Researcher: The target is a HIT family protein from Desulfovibrionaceae: MKHACIFCRIAAGEIPCTVLDESEHLLAILDVNPAFPGHTLIIPRAHEENIFRADTSVGAELLDMMRRVGAAVTEATGATGLNIIQNNGRSAWQTVDHLHWHLIPRREGDGFEPWKPGIYDSHTQMKTMAEKIRAAMVRRRQG

The starting design is a 64-residue minibinder: SPGFDLREFKQSLVYANHYARMGDADNAERVMKVILEDFFPDPKERAAMARIFERILERVRAAN

The predicted pose of the binder on its target:
């Protein structure tokens, strides 16, 4: 069932886009509001909201497209680096609730900065965080 | 809660605006029709928005 989702409409061919590559389950298109020229999106044809719902069986297909399209974008733009970013949830800046990967060509000094790094206050604090994460992983396997 | 997210509406408008700015009235119109279908189920609101879209398309066609 189609929702009010721009990426579903694009995948169905109902909204035009600039296609760079496509495969059985994936589509690579130019972002029309790029961070920098060449900013590309890889979009699964099927509607999944985020990474936690992703079909892991397409992982090799996805990595292959990322490698080929990422290399081509980097060459065509003369970029010296590439970000591949996948956002989940509003607090992580996901603006369309259809799983997608950004391929963003980068250059030194282009004005984008990653996150601000922090520190743990103690070895114990870090160990406690690791224990919490491991415990959650166990619960998810049992469920 | 409502049948659409304002963020998805805004992203659909980004595509309509992209084609309008490029002078591609036909593709802008295709996107605008999808926007009306997806986000304006009430006939009065849909007609009002359709009139706004029509004026935009007229300007795009006149400029190209």
């Amino acid at each position: 069932m189609k929702h009010a989702c721009i990426f579903c409409r694009i995948a169905a061919g109902e909204i035009p886009c600039t296609v760079l590559d496509e495969s059985e389950h994936l589509l690579a298109i130019l972002d029309v509001n790029p961070a920098f020229p060449g900013h590309t999106l890889i979009i699964p044809r099927a509607h999944e909201e985020n990474i936690f719902r992703a079909d892991t069986s397409v992982g090799a297909e996805l990595l292959d497209m990322m490698r080929r399209v990422g290399a081509a974008v980097t060459e065509a733009t003369g970029a010296t680096g590439l970000n591949i970013i996948q956002n989940n949830g509003r607090s992580a800046w996901q603006t369309v609730d259809h799983l997608h990967w950004h391929l963003i060509p980068r250059r030194e000094g282009d004005g984008f900065e990653p996150w601000k790094p922090g520190i743990y206050d103690s070895h114990t604090q870090m160990k406690t965080m690791a224990e919490k994460i491991r415990a959650a992983m166990v619960r998810r396997r049992q469920g | 809660s409502p049948g659409f997210d304002l963020r998805e509406f805004k992203q659909s408008l980004v595509y309509a605006n992209h084609y309008a700015r490029m002078g591609d009235a036909d593709n802008a119109e295709r996107v605008m029709k999808v926007i009306l279908e997806d986000f304006f189920p009430d006939p009065k609101e849909r007609a009002a928005m359709a009139r706004i879209f029509e004026r935009i398309l007229e300007r795009v066609r006149a400029a190209n």

How does it sit?

Modeller: Two helices meet the target. On the first, binder Q11, Y15, H18 and Y19 cover a largely nonpolar surface of target I6, I10, P16, V32 and V96. The second lies along target A4, R9, I15 and P16. Every structure and outcome here is a computed prediction, unconfirmed by experiment.

Researcher: Binder Y19 rests on target P16 and hydrogen-bonds to its backbone. What does Y19R do?

Modeller: Predicted binding is far weaker. Arginine still lies against P16, but the hydrogen bond is gone. Tyrosine probably suits this spot because its ring covers the proline while holding a hydroxyl beside the backbone.

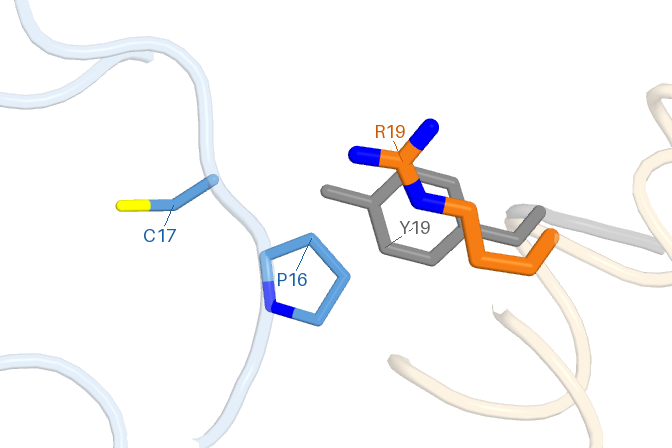
Binder Y19R near target P16 and C17, with the old side chain gray, the new one orange and target residues blue. These views use one predicted model apiece and draw its polar contacts as dashes; the text counts only contacts that most of the models share.

Researcher: Binder R7 leans on the similarly charged target R90, bonds to the Q94 backbone and forms a salt bridge with D97. What about R7K?

Modeller: Predicted affinity is about the same, so R7 stays. Lysine keeps only the salt bridge. The lost contacts may matter little, or relief from repulsion may offset them.

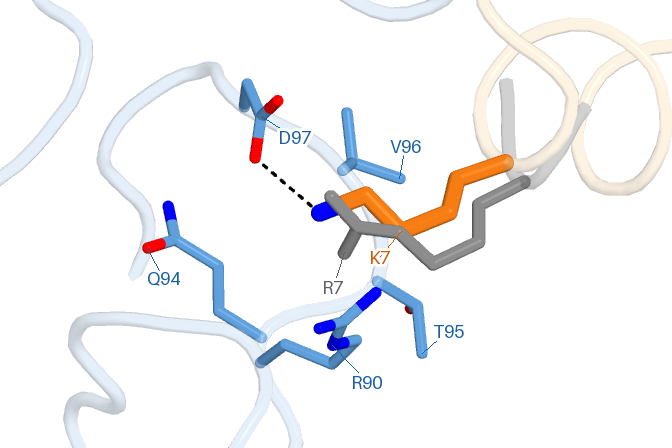
Binder R7K with target R90, Q94, T95, V96 and D97.

Researcher: Binder D5, in a loop, sits near another acid, target D97. How does D5N fare?

Modeller: The calculation is essentially indifferent, and D5 remains. Asparagine finds no lasting partner, while binder R30 gains contact with target P16. The repulsion at this loop position apparently costs little.

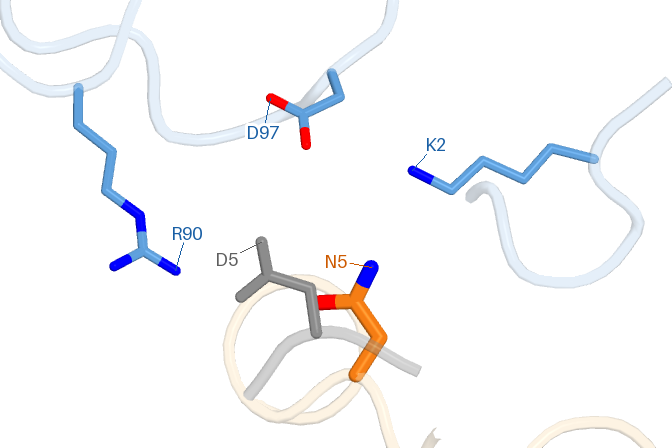
Binder D5N with target K2, R90 and D97.

Researcher: On the first helix, binder H18 touches target V32. And H18M?

Modeller: That swap is disfavored by the calculation. Methionine also touches V32, so the contacts alone don't explain it.

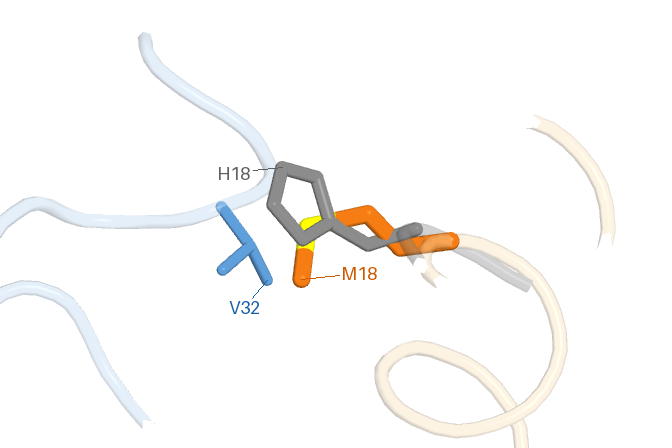
Binder H18M beside target V32.

Researcher: What if H18F replaces that histidine against target V32?

Modeller: Predicted binding holds roughly level, and the baseline keeps histidine. Phenylalanine preserves the contact, suggesting that a flat ring fits here better than a flexible chain.

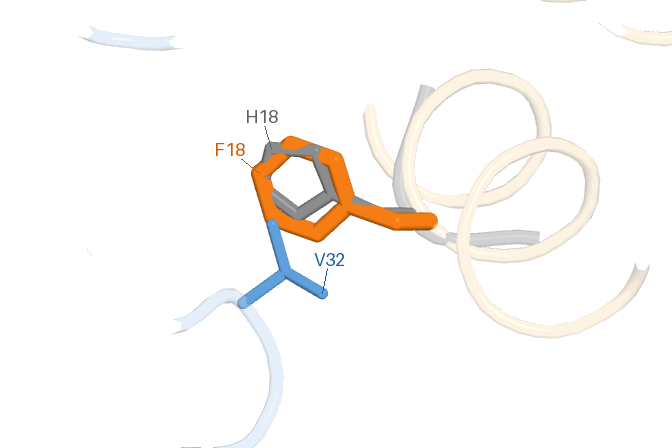
Binder H18F beside target V32.

Researcher: Binder E8, early in the first helix, hydrogen-bonds to the backbone of target D97, close to its negative side chain. What happens with E8P?

Modeller: Predicted affinity rises, and this variant becomes the baseline. Proline only grazes target A4, so the benefit probably comes from removing a repulsion that outweighs the hydrogen bond.

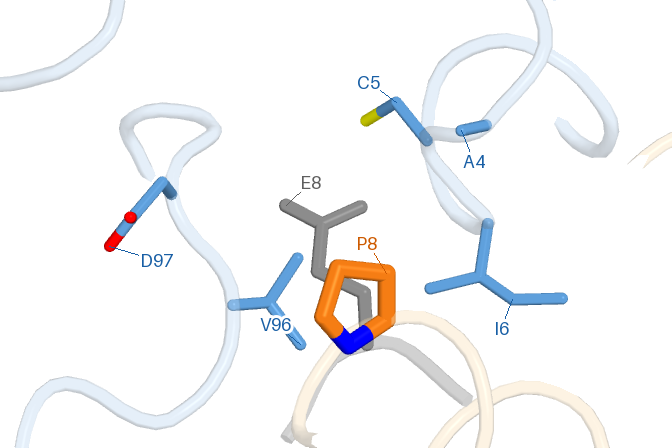
Binder E8P with target A4, C5, I6, V96 and D97.

Researcher: On the second helix, binder E37 forms a salt bridge with target R9. What does reversing its charge with E37R do?

Modeller: The modelled interaction gets stronger, so R37 joins P8 in the baseline. Arginine pairs with target E14, despite the positive R9 nearby. Binder Q11 also gains contact with target I6, and binder V31 with target P16. The new pairing may seat both helices more snugly.

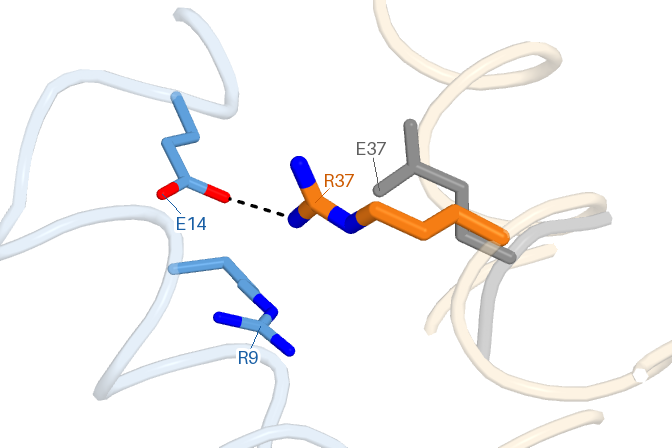
Binder E37R with target R9 and E14.

Researcher: Binder Q11 now lies against target I6 and V96. How about shortening it with Q11N?

Modeller: Predicted affinity falls. Asparagine keeps V96 and bonds to the target T95 backbone, but loses I6. A salt bridge that the baseline has between binder D5 and target R90 also goes, as do two like-charge approaches. Glutamine's extra length seems useful for reaching both nonpolar residues.

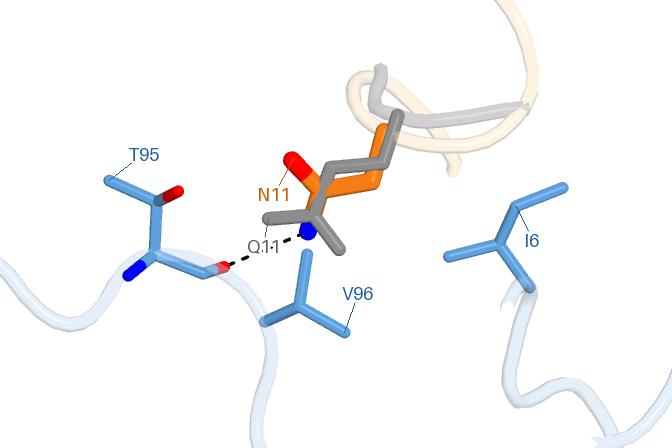
Binder Q11N with target I6, T95 and V96.

Researcher: Binder F39, on the second helix, presses against target A4. What about F39H?

Modeller: It is computed to be unfavorable. Histidine scarcely reaches A4, and the same charge contacts disappear as with Q11N. Alanine's methyl group likely prefers the larger, nonpolar ring.

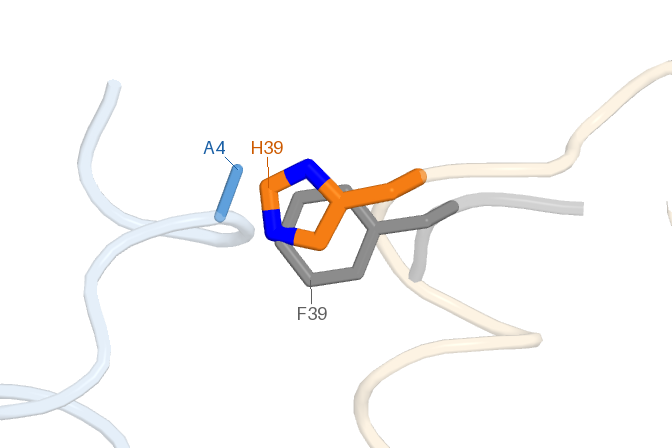
Binder F39H beside target A4.

Researcher: Binder N27 meets target P16 from the second helix. Does N27R change anything?

Modeller: Predicted binding hardly moves, so N27 stays. Arginine keeps that contact, and binder D38 picks up target H3 without evident benefit. Proline offers the added charge no obvious partner.

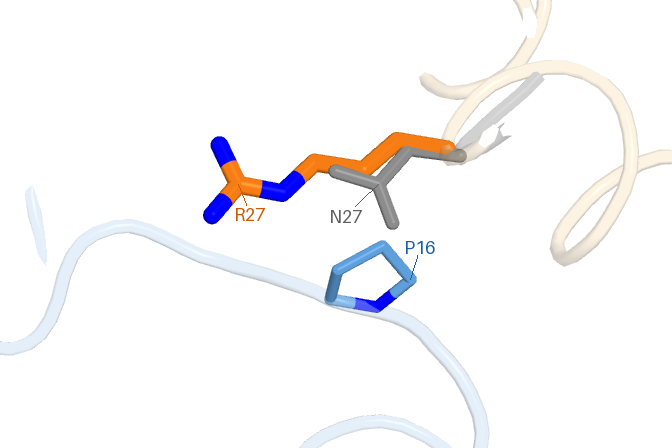
Binder N27R beside target P16.

Researcher: Back at binder H18, against target V32, how does H18I compare?

Modeller: The modelled interaction gets weaker, although isoleucine still meets V32 and binder R7 gains a bond to the target T95 backbone. With methionine also disfavored and phenylalanine tolerated, ring shape seems to count for more than hydrophobicity.

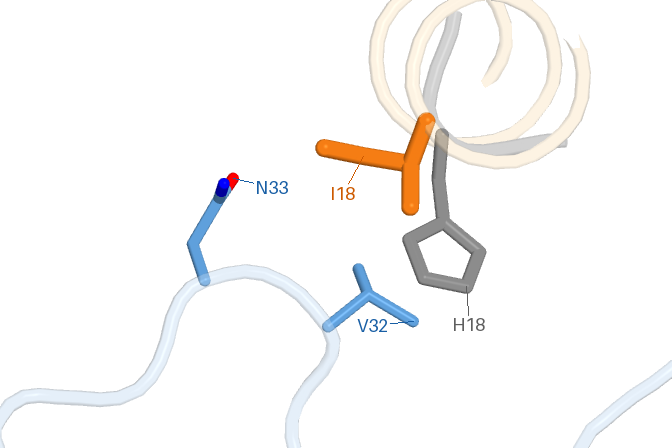
Binder H18I with target V32 and N33.

Researcher: In the baseline's second helix, R30 touches target P16 and hydrogen-bonds to the G13 backbone. And R30K?

Modeller: The swap is computed to be about neutral and isn't carried forward. Lysine loses the bond and only brushes P16, which suggests these contacts contribute little.

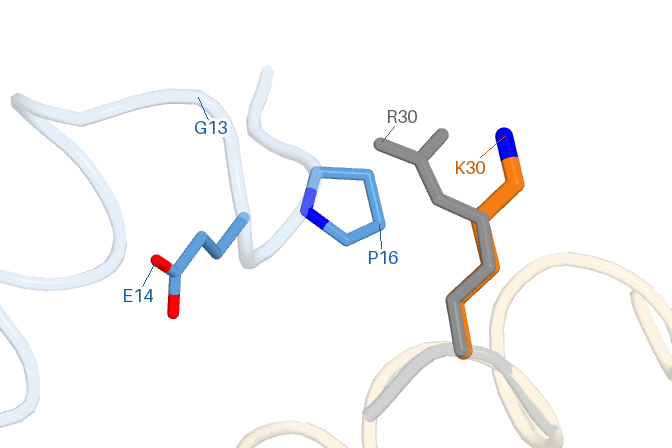
Binder R30K with target G13, E14 and P16.

Researcher: Binder Y19 now bonds to the backbones of target P16 and C17 while covering the proline. What does Y19V do?

Modeller: Predicted affinity falls sharply. Valine makes neither bond and hardly reaches P16, and a new bond from binder R7 to the target T95 backbone doesn't compensate. Together with the arginine variant, this points to a need for tyrosine's combination of ring and hydroxyl.

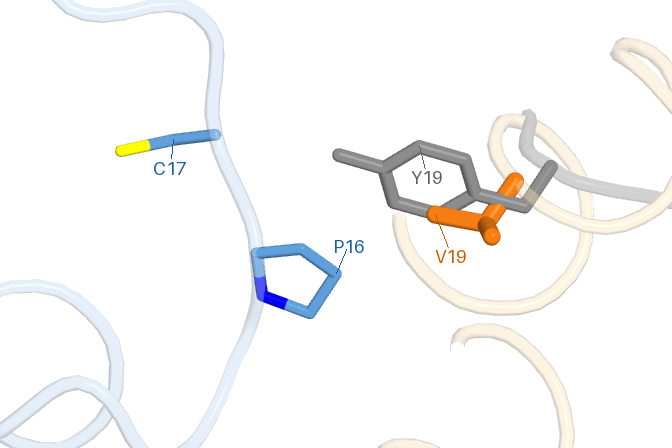
Binder Y19V with target P16 and C17.

Researcher: What if N27S shrinks the binder asparagine resting on target P16?

Modeller: Predicted affinity is much the same, leaving the baseline unchanged. Serine just skims P16, while binder D38 again gains target H3. With both long and short replacements tolerated, this position looks peripheral.

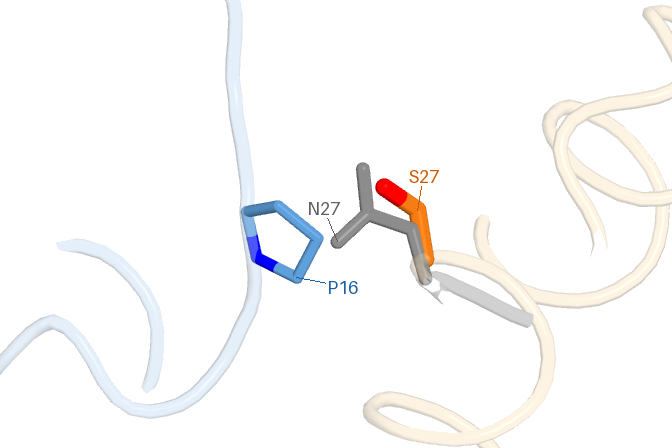
Binder N27S beside target P16.

Researcher: Binder Y15, on the first helix, nestles among target I6, I10, I15 and V32. How does Y15I fare?

Modeller: Predicted binding is weaker. Isoleucine retains target I6 and I15 but loses I10 and V32. Binder V31 also loses target I15, though binder R7 gains the bond to target T95. The broad ring probably spans this hydrophobic patch as a shorter side chain cannot.

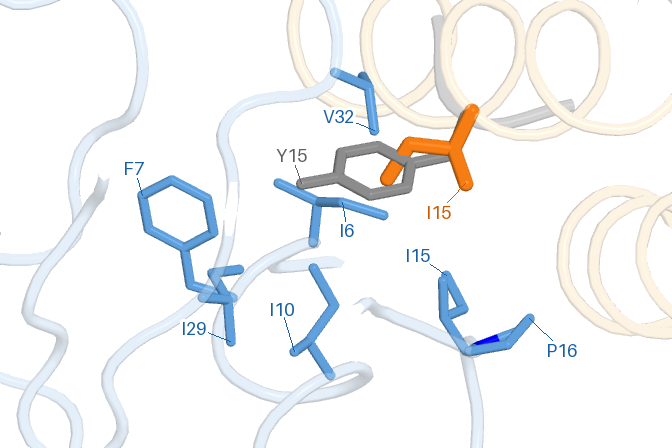
Binder Y15I with target I6, F7, I10, I15, P16, I29 and V32.

Researcher: Binder P8 makes only glancing contact with target A4. What about P8K?

Modeller: It is favored by the calculation and enters the baseline. Lysine lies against A4 and bonds to the target H3 backbone. Binder D38 gains packing and a hydrogen bond with H3, and binder R7 shifts its bond from target Q94 to T95. Binder D5 loses both its bridge to target R90 and its closeness to D97. Lysine plausibly avoids glutamate's repulsion while gripping a loop that proline hardly reaches.

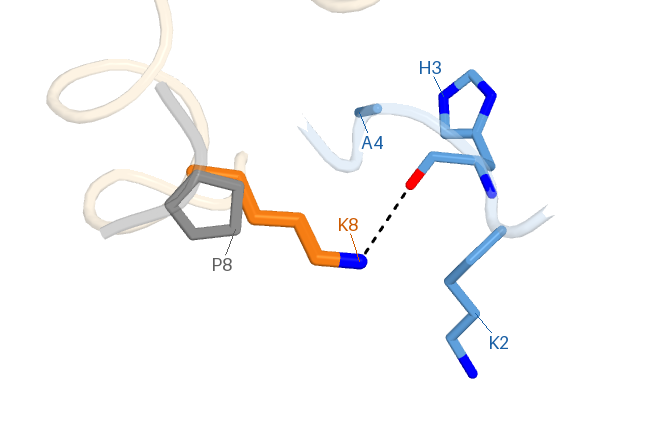
Binder P8K with target K2, H3 and A4.

Researcher: Which design ranks highest overall?

Modeller: The one carrying E8K/E37R relative to the start: SPGFDLRKFKQSLVYANHYARMGDADNAERVMKVILRDFFPDPKERAAMARIFERILERVRAAN

Its predicted binding is far stronger than the starting design's, and its interface is modelled with confidence.

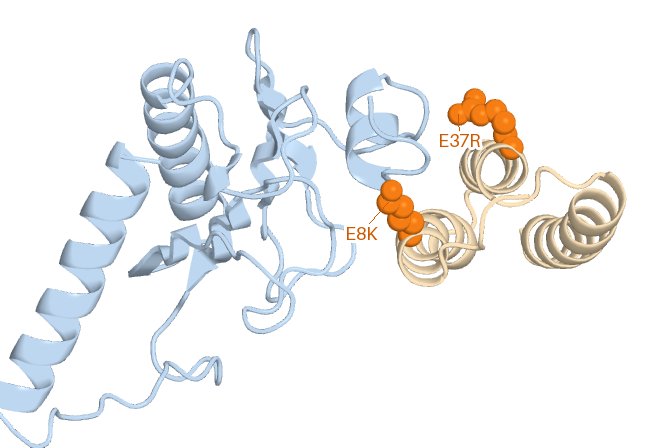
The whole final complex, target pale blue and binder pale orange, with the E8K/E37R side chains as orange spheres.

Researcher: So what does this target want from a binder?

Modeller: The predictions favor aromatic rings over its nonpolar surface. Binder Y19 is the most sensitive position tested, covering target P16 and bonding to the nearby backbone. Binder Y15 spans the isoleucine-rich patch, histidine or phenylalanine at binder position 18 meets target V32, and binder F39 covers target A4. Binder Q11 supplies the reach to touch target I6 and V96.

Around that core, they favor positive side chains: binder K8 by target H3 and A4, and binder R37 paired with target E14. Binder positions 5, 7, 27 and 30 tolerate the swaps tried. The predictions argue against glutamate at binder positions 8 and 37, nonaromatic replacements at 15, 18 and 19, a shorter amide at 11, and a smaller, polar ring at 39.